# A minibinder against an Enterococcus faecium regulator

The target is the M protein trans-acting positive regulator of Enterococcus faecium, in a sequence that may represent just one domain. Its binding site is a helical face rich in aromatic side chains, flanked by the start of the chain and by a looping tail.

The target sequence: MLENYIERNIFRKVYLCEQLFEFQEIDIEQTAISLRVTTPTILHDLESLAECLEYCIKEQVREKHKYKLVFKHGIALSELTQFLYGQSYFLKFLSYLNCQIKLDRSSILT

The starting binder, a helical design of 87 residues: SNLAEQIVQALIDFMMMVIEENGPDMDKPLAVMLKMFFSQFKDENLEELLKIAKERLKESKDKEERKLLTLQIKALEEVIEEKRAAQ

Modelled complex:
Amino acid sequence: MLENYIERNIFRKVYLCEQLFEFQEIDIEQTAISLRVTTPTILHDLESLAECLEYCIKEQVREKHKYKLVFKHGIALSELTQFLYGQSYFLKFLSYLNCQIKLDRSSILT
Amino acid sequence: SNLAEQIVQALIDFMMMVIEENGPDMDKPLAVMLKMFFSQFKDENLEELLKIAKERLKESKDKEERKLLTLQIKALEEVIEEKRAAQ
């Protein structure tokens, strides 16, 4: 699945985006446990997510244990996740490499 | 020999394009990309890539190319060590 082909921080931001899109809030500590990272990592991911999606956000509130975010009306989840995945330099490089070199991946990759 | 050299060169070209588009403070995102990419390789291919990158670094006189080769070498060494430690 894409988890094996995407940077962990981007994967986490996609997960956070999906949770916030559906539920409009997350429990910071429980999310850190679910994603197997520290609470500061989740806070950094949320800050990064809010910054790169600034123009899509209607409002956001940081509480001690919860982060709340409401997206503007008319935004599709797929639009947001495609934007986040588009920031993956690993995926960009693989696309670039396929254009430059014809690879037999079975002879190189595990 | 040609494939490994092509990969090292493709990484240099791509990394230069990323830096040109985004500015010089891209070492950390690129290092993550490099480790993800090199982690896909068999041990013998990793050692071949490392050999090629080091040989290119010895001959390179271009300041930016030397920086990018150094990033590749560091990522390769880290991946090789991580695989050795996992045995």
């Amino acid at each position: 699945m894409l988890e094996n082909y995407i940077e962990r921080n981007i994967f986490r931001k996609v997960y956070l985006c999906e949770q916030l899109f559906e539920f409009q809030e997350i429990d910071i500590e429980q999310t850190a446990i679910s994603l197997r990272v520290t609470t500061p990592t989740i806070l950094h991911d949320l800050e990064s997510l809010a910054e790169c999606l600034e123009y899509c956000i209607k409002e956001q509130v940081r509480e001690k244990h919860k982060y709340k975010l409401v997206f503007k009306h008319g935004i599709a989840l797929s639009e947001l996740t495609q934007f986040l995945y588009g920031q993956s330099y690993f995926l960009k490089f693989l696309s670039y490499l396929n254009c430059q070199i014809k690879l037999d991946r079975s002879s190189i990759l595990t | 020999s040609n494939l490994a050299e092509q990969i090292v060169q493709a990484l240099i070209d791509f990394m230069m394009m990323v830096i040109e588009e985004n500015g010089p403070d891209m070492d950390k995102p690129l290092a993550v990309m490099l480790k993800m990419f090199f982690s896909q390789f068999k041990d013998e291919n990793l050692e071949e890539l490392l050999k090629i990158a080091k040989e290119r670094l010895k001959e390179s006189k271009d300041k930016e190319e030397r920086k990018l080769l150094t990033l590749q070498i560091k990522a390769l060494e880290e991946v090789i060590e991580e695989k050795r430690a996992a045995q």

All the structures and binding changes described here are computational predictions, not experimental observations. Each mutant is made from, and compared with, the best design so far, called the template.

## The first helix and the rim

What happens to binding when the binder carries serine in place of Gln6 and glutamate in place of Lys42? It probably deteriorates sharply. In the template, Gln6 rests against the target's Ile101, and Lys42 forms a backbone-to-backbone hydrogen bond with the target's Ile108. The mutant cannot be placed reliably. Serine has less reach and glutamate reverses a charge, but either could be responsible.

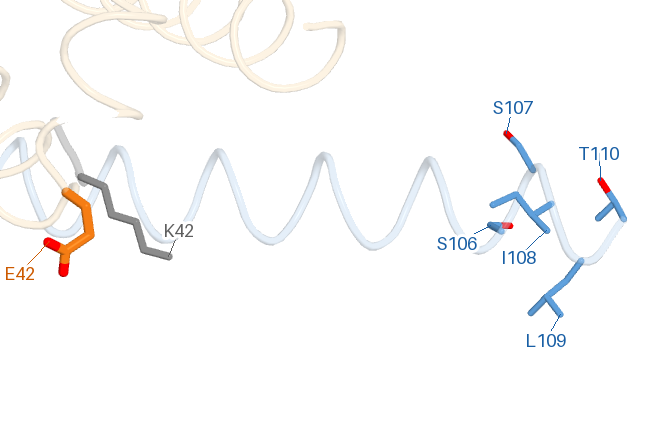
Glutamate in place of Lys42 near the target's Ser107, Ile108 and Leu109, with the old side chain gray, the new one orange and target residues blue. The close-ups each come from a single predicted structure, whose polar contacts are dashed; some don't hold up in repeat predictions, and the text doesn't count them.

What is the outcome of lysine in place of Leu11 together with isoleucine in place of Val18? Greatly impaired predicted binding. These binder positions lie against the target's Phe93 and Tyr89, respectively, and no dependable complex emerges once both change. A charge beside an aromatic ring is a plausible culprit, though this pair cannot separate it from the extra bulk at position 18.

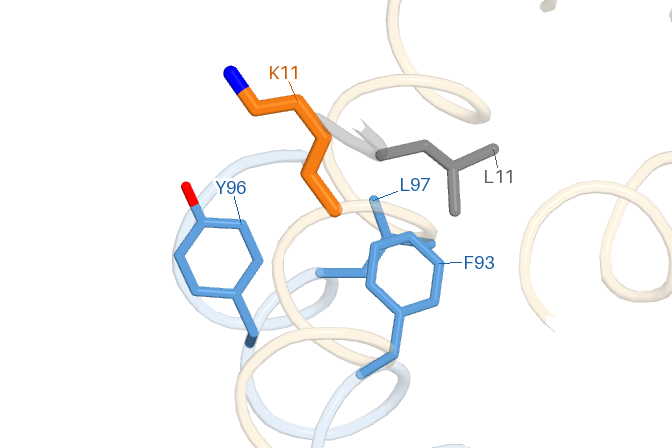
Lysine in place of Leu11, overlaid on the template's pose, with the target's Phe93, Tyr96 and Leu97.

How would binding shift with tyrosine in place of Gln6 and methionine in place of Ala10? It would likely weaken a great deal. Gln6 meets the target's Ile101, while the small Ala10 sits against its Phe93. Enlarging both may crowd this side of the helix, but the mutant's position is too uncertain to show a clash.

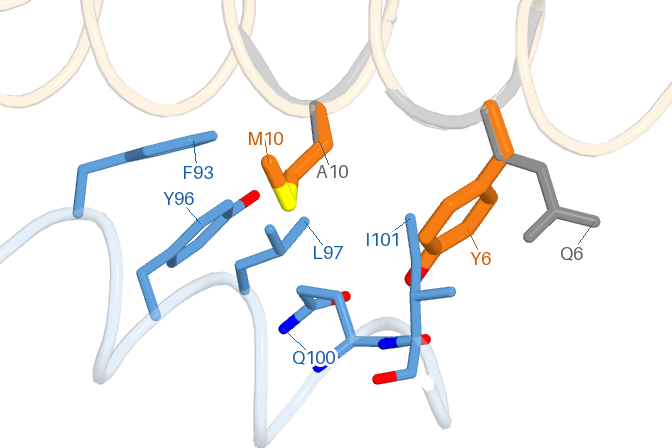
Tyrosine in place of Gln6 and methionine in place of Ala10, overlaid on the template's pose, near the target's Phe93, Gln100 and Ile101.

## The second helix and the loop beyond it

How does a mutant with lysine in place of Met36 compare with the template? Its predicted affinity matches closely. Methionine lies against the target's Tyr5, Ile6, Glu7 and Phe90. Lysine gives up Glu7, keeps the others, touches Asn4 and hydrogen bonds to the backbone of Glu3, Asn4 and Ile6. Those bonds may only repay the cost of drawing a charge out of water, and the template stays.

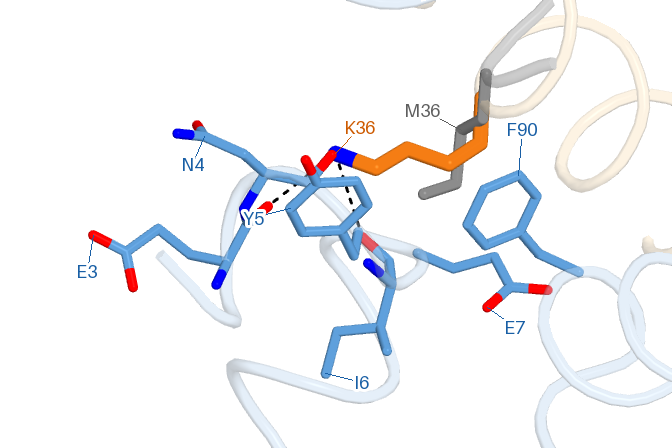
Lysine in place of Met36 beside the target's Glu3 to Glu7 and Phe90.

Where does glutamine in place of Met36 land? On par with the template, by prediction. Glutamine still leans on the target's Tyr5, Ile6 and Phe90, while losing Glu7. Like the lysine mutant, it is not kept, but together they suggest that this position accepts a polar tip on a flexible side chain.

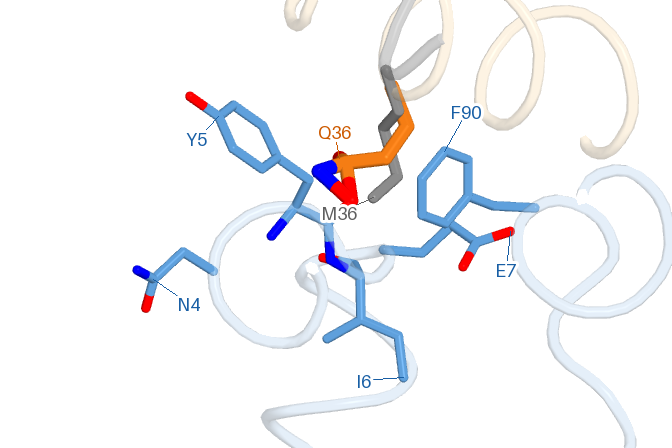
Glutamine in place of Met36 with the target's Tyr5, Ile6, Glu7 and Phe90.

What happens with leucine in place of Phe41? Binding probably stays level. This loop residue touches the target's Ile108 and Leu109 as phenylalanine, and only Ile108 as leucine. Elsewhere, the binder's Lys42 picks up the target's Ser107, and Ala10 loses Phe93. A smaller hydrophobic group seems adequate here, but gives no reason to change the template.

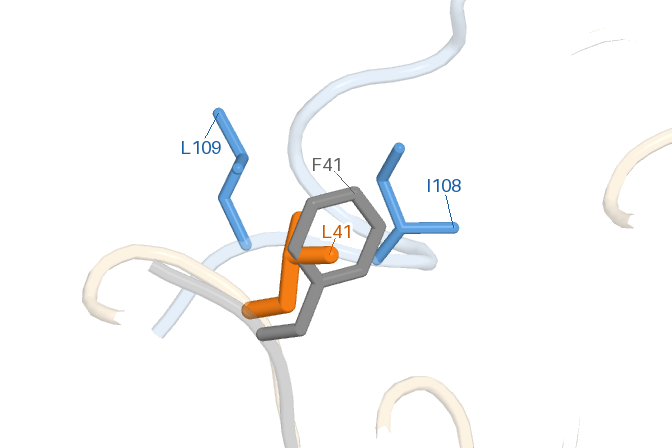
Leucine in place of Phe41 next to the target's Ile108 and Leu109.

## The aromatic face

What comes of tyrosine in place of Phe14 along with histidine in place of Lys42? Impaired predicted binding. The binder's Phe14 nestles among the target's Lys92, Phe93 and Tyr96, and Lys42 pairs with the backbone of Ile108. The mutant has no trustworthy placement. An added hydroxyl could be awkward in that packed setting, although the loop mutation might equally be the cause.

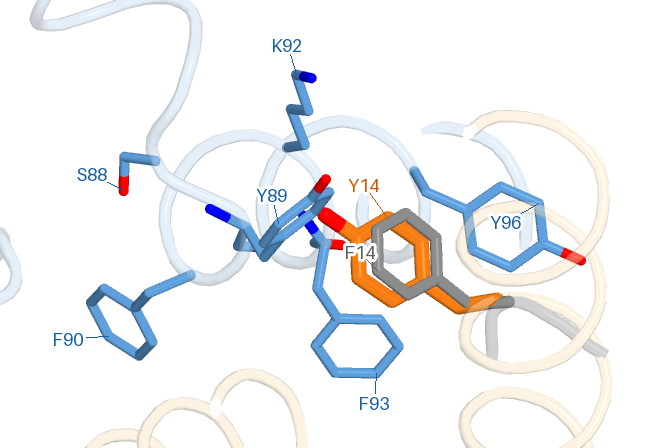
Tyrosine in place of Phe14, overlaid on the template's pose, near the target's Lys92, Phe93 and Tyr96.

How would binding shift with leucine in place of Ala10? It would probably not move. Alanine touches the target's Phe93, whereas leucine reaches Tyr96 and Gln100 instead, apparently an even trade. The template keeps alanine. Since a larger side chain can fit, bulk at position 10 is not enough to explain the earlier result with methionine here and tyrosine at position 6.

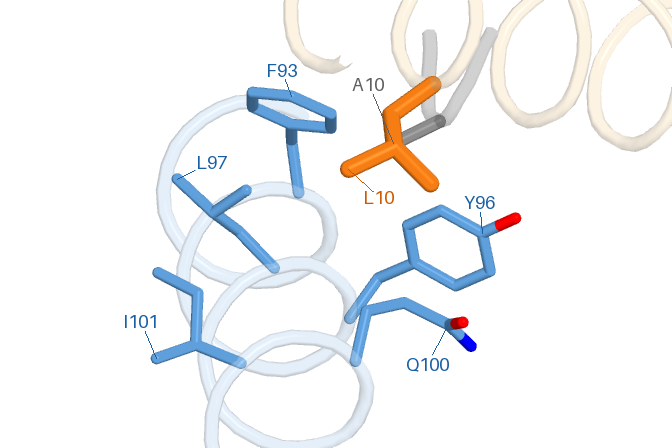
Leucine in place of Ala10 near the target's Phe93, Tyr96 and Gln100.

How does leucine in place of Met36, combined with isoleucine in place of Phe37, compare? Its predicted affinity falls far short of the template's. Met36 meets the start of the target chain and Phe90, while Phe37 covers the target's Phe90, Phe93, Leu94 and Leu97. No convincing arrangement is found for the mutant. Given the tolerance seen at position 36, losing the broad ring at 37 is the likelier cause, though neither mutation is tested alone.

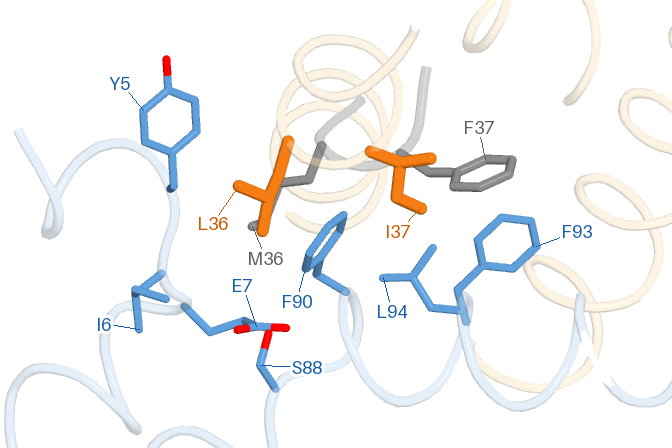
Leucine in place of Met36 and isoleucine in place of Phe37, with the target's Tyr5, Phe90, Phe93 and Leu94.

## Along the second helix

Where does isoleucine in place of Gln40 land? Above the template in predicted binding. Glutamine lies against the target's Leu109 and makes a backbone-to-backbone hydrogen bond with Thr110, yet isoleucine has no consistent target contact in this mutant. The contacts therefore do not explain the gain. This mutant becomes the template.

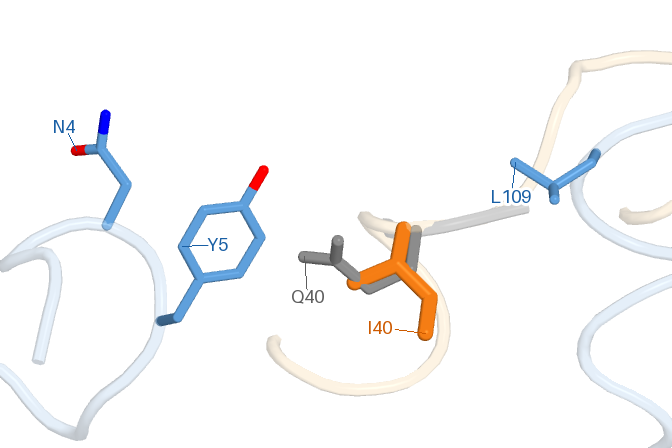
Isoleucine in place of Gln40 near the target's Asn4, Tyr5 and Leu109.

What happens with glutamine in place of Met26 and asparagine in place of Met36? Binding probably improves. Where Met26 simply rests on the target's Tyr89, glutamine hydrogen bonds to it. Asn36 releases the target's Ile6 and Glu7, stays against Tyr5 and Phe90, and hydrogen bonds to the backbone of Tyr5.

Nearby, the binder's Leu30 gains Tyr89 and Ser39 gains Tyr5, while Val32 loses Glu7. Amides may suit these edges because they can satisfy polar groups beside the hydrophobic patch. Neither mutation can be credited alone, and both join Ile40 in the template.

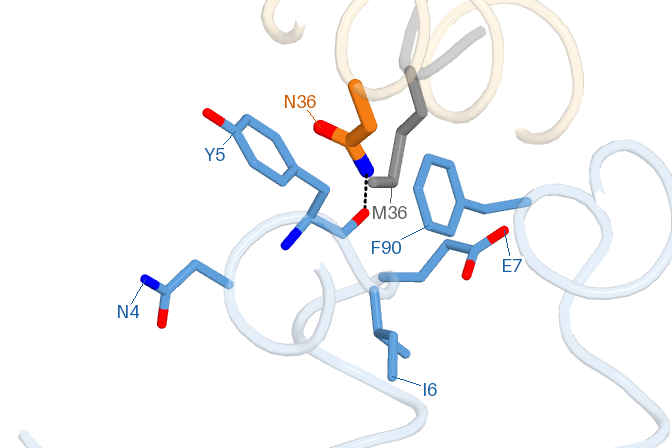
Asparagine in place of Met36 beside the target's Tyr5, Ile6 and Phe90.

What is the outcome of tyrosine in place of Phe37? Essentially unchanged predicted binding. The new ring still covers the target's Phe90, Phe93 and Leu94, though it no longer touches Leu97. Keeping an aromatic ring seems to preserve most of the packing, and the template retains phenylalanine.

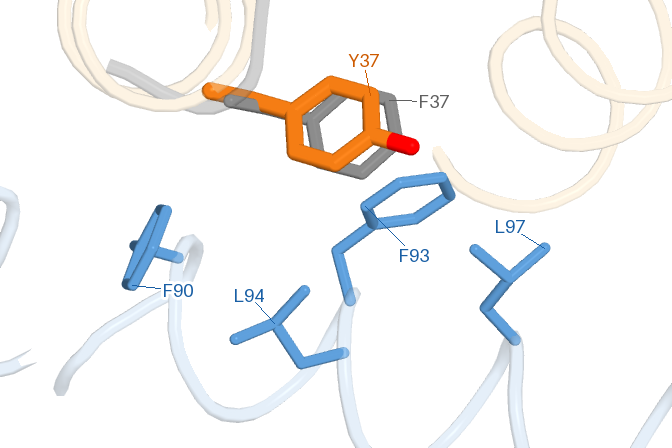
Tyrosine in place of Phe37 with the target's Phe90, Phe93, Leu94 and Leu97.

## The first helix and the target's tail

How would binding shift with isoleucine in place of Phe14? It would likely weaken severely. Isoleucine keeps the target's Phe93 but exchanges Lys92 and Tyr96 for Tyr89. The binder's other contacts shuffle too: Ala10 moves from Phe93 to Tyr96, Met17 moves from Tyr96 to Tyr89, Leu3 picks up Ile108, and Gln26 loses its hydrogen bond to Tyr89. The flat ring appears to seat the helix in a way that a shorter, branched side chain cannot.

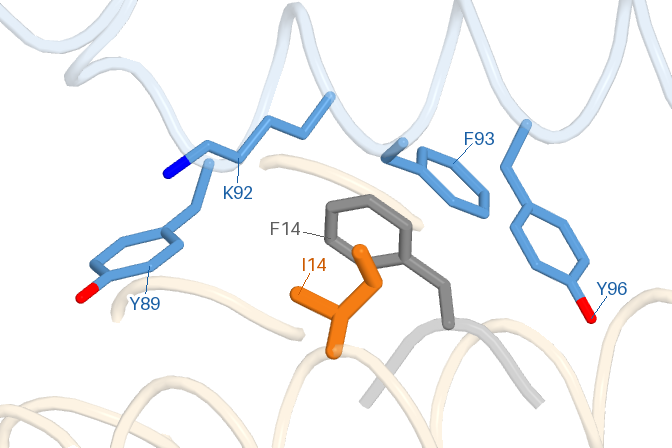
Isoleucine in place of Phe14 among the target's Tyr89, Lys92, Phe93 and Tyr96.

How does lysine in place of Leu11 compare on its own? It is predicted to fall far short of the template. Leucine supplies a nonpolar partner for the target's Phe93, and with lysine the binder finds no reliable placement. Burying a charge here is probably costly. This mutation could account for the earlier loss with isoleucine at position 18, whose own effect remains unknown.

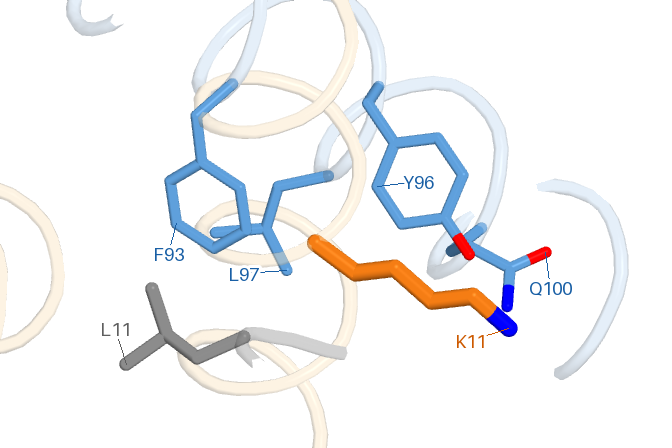
Lysine in place of Leu11, overlaid on the template's pose, near the target's Phe93, Leu97 and Gln100.

Where does glutamine in place of Leu3 land? Above the template, according to the prediction. Leu3 touches the target's Leu103 and Ile108 in the starting design, but has no lasting contact in the current template. Glutamine lies against Leu103 and hydrogen bonds to the target's Ser107 and the backbone of Asp104.

The binder's Ile40 also gains a backbone-to-backbone hydrogen bond with Leu109, and Phe41 gains Leu103 and Ser107. The amide may help settle the target's tail against the binder. Gln3 is carried forward.

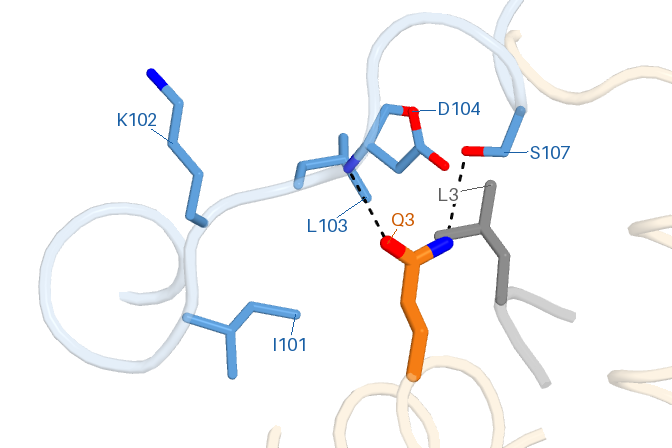
Glutamine in place of Leu3 with the target's Leu103, Asp104 and Ser107.

What happens with histidine in place of Phe14 and lysine in place of Asn22? Binding probably deteriorates greatly. Phe14 is well packed against the target's Lys92, Phe93 and Tyr96, whereas Asn22 only grazes its Tyr89. The mutant's placement is unresolved. Histidine's smaller, more polar ring is the natural suspect given the isoleucine result, but the lysine may contribute.

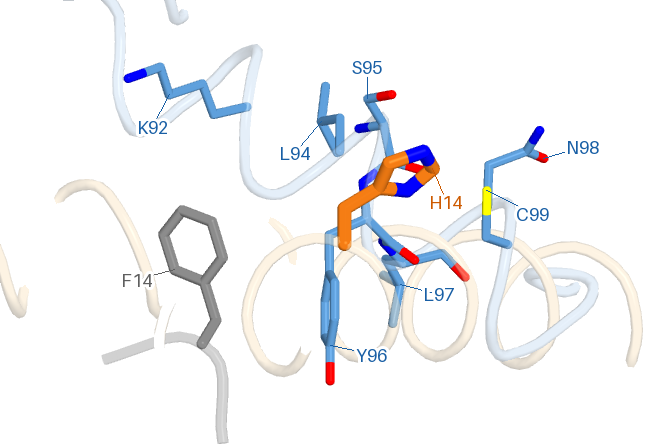
Histidine in place of Phe14, overlaid on the template's pose, near the target's Lys92, Tyr96 and Leu97.

What comes of tyrosine in place of Asn45? About the same predicted binding. At this position in the binder's third helix, both side chains rest against the target's Ser107. The larger ring finds no new partner, and asparagine stays.

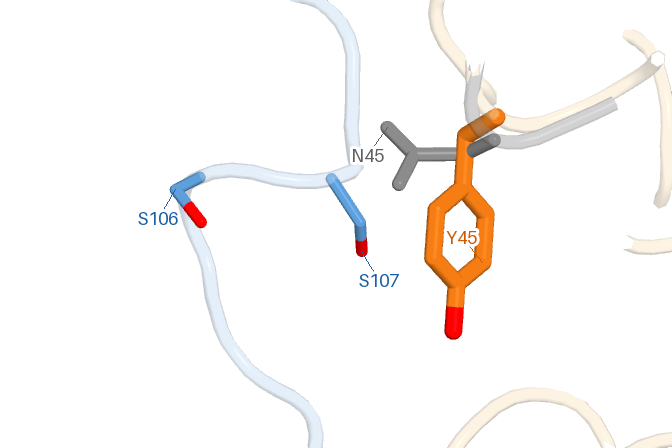
Tyrosine in place of Asn45 beside the target's Ser106 and Ser107.

## The whole interface

The best design has glutamine in place of Leu3, glutamine in place of Met26, asparagine in place of Met36 and isoleucine in place of Gln40. It is predicted to bind far better than the starting design, with a confidently modelled interface in which Ile40 now lies against the target's Tyr5, Phe90 and Ile108.

Its sequence: SNQAEQIVQALIDFMMMVIEENGPDQDKPLAVMLKNFFSIFKDENLEELLKIAKERLKESKDKEERKLLTLQIKALEEVIEEKRAAQ

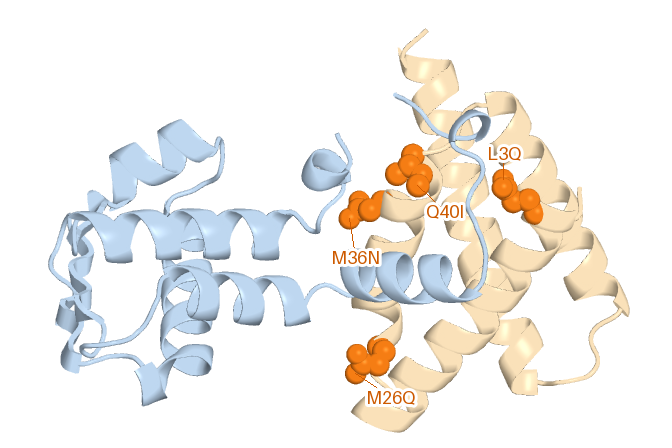
The final complex, with the target pale blue, the binder pale orange and the side chains that differ from the start as orange spheres.

The predictions favor a hydrophobic center covering the target's Tyr89, Phe90, Phe93 and Tyr96. On the binder, that means phenylalanine at 14, a nonpolar residue such as leucine at 11, and an aromatic ring at 37, either phenylalanine or tyrosine. Met33 also spans this patch, though it is never varied.

Around the center, they favor amides that can hydrogen bond: glutamine at 3 for the target's tail and, as a pair, glutamine at 26 for Tyr89 and asparagine at 36 for the backbone of Tyr5. Isoleucine is preferred to glutamine at 40, while binder positions 10, 41 and 45 allow some latitude.

The clearest things to avoid, by these predictions, are lysine at 11 and isoleucine at 14. Replacing Gln6 or Lys42, or removing the ring at 37, also calls for caution, although that evidence comes only from double mutants.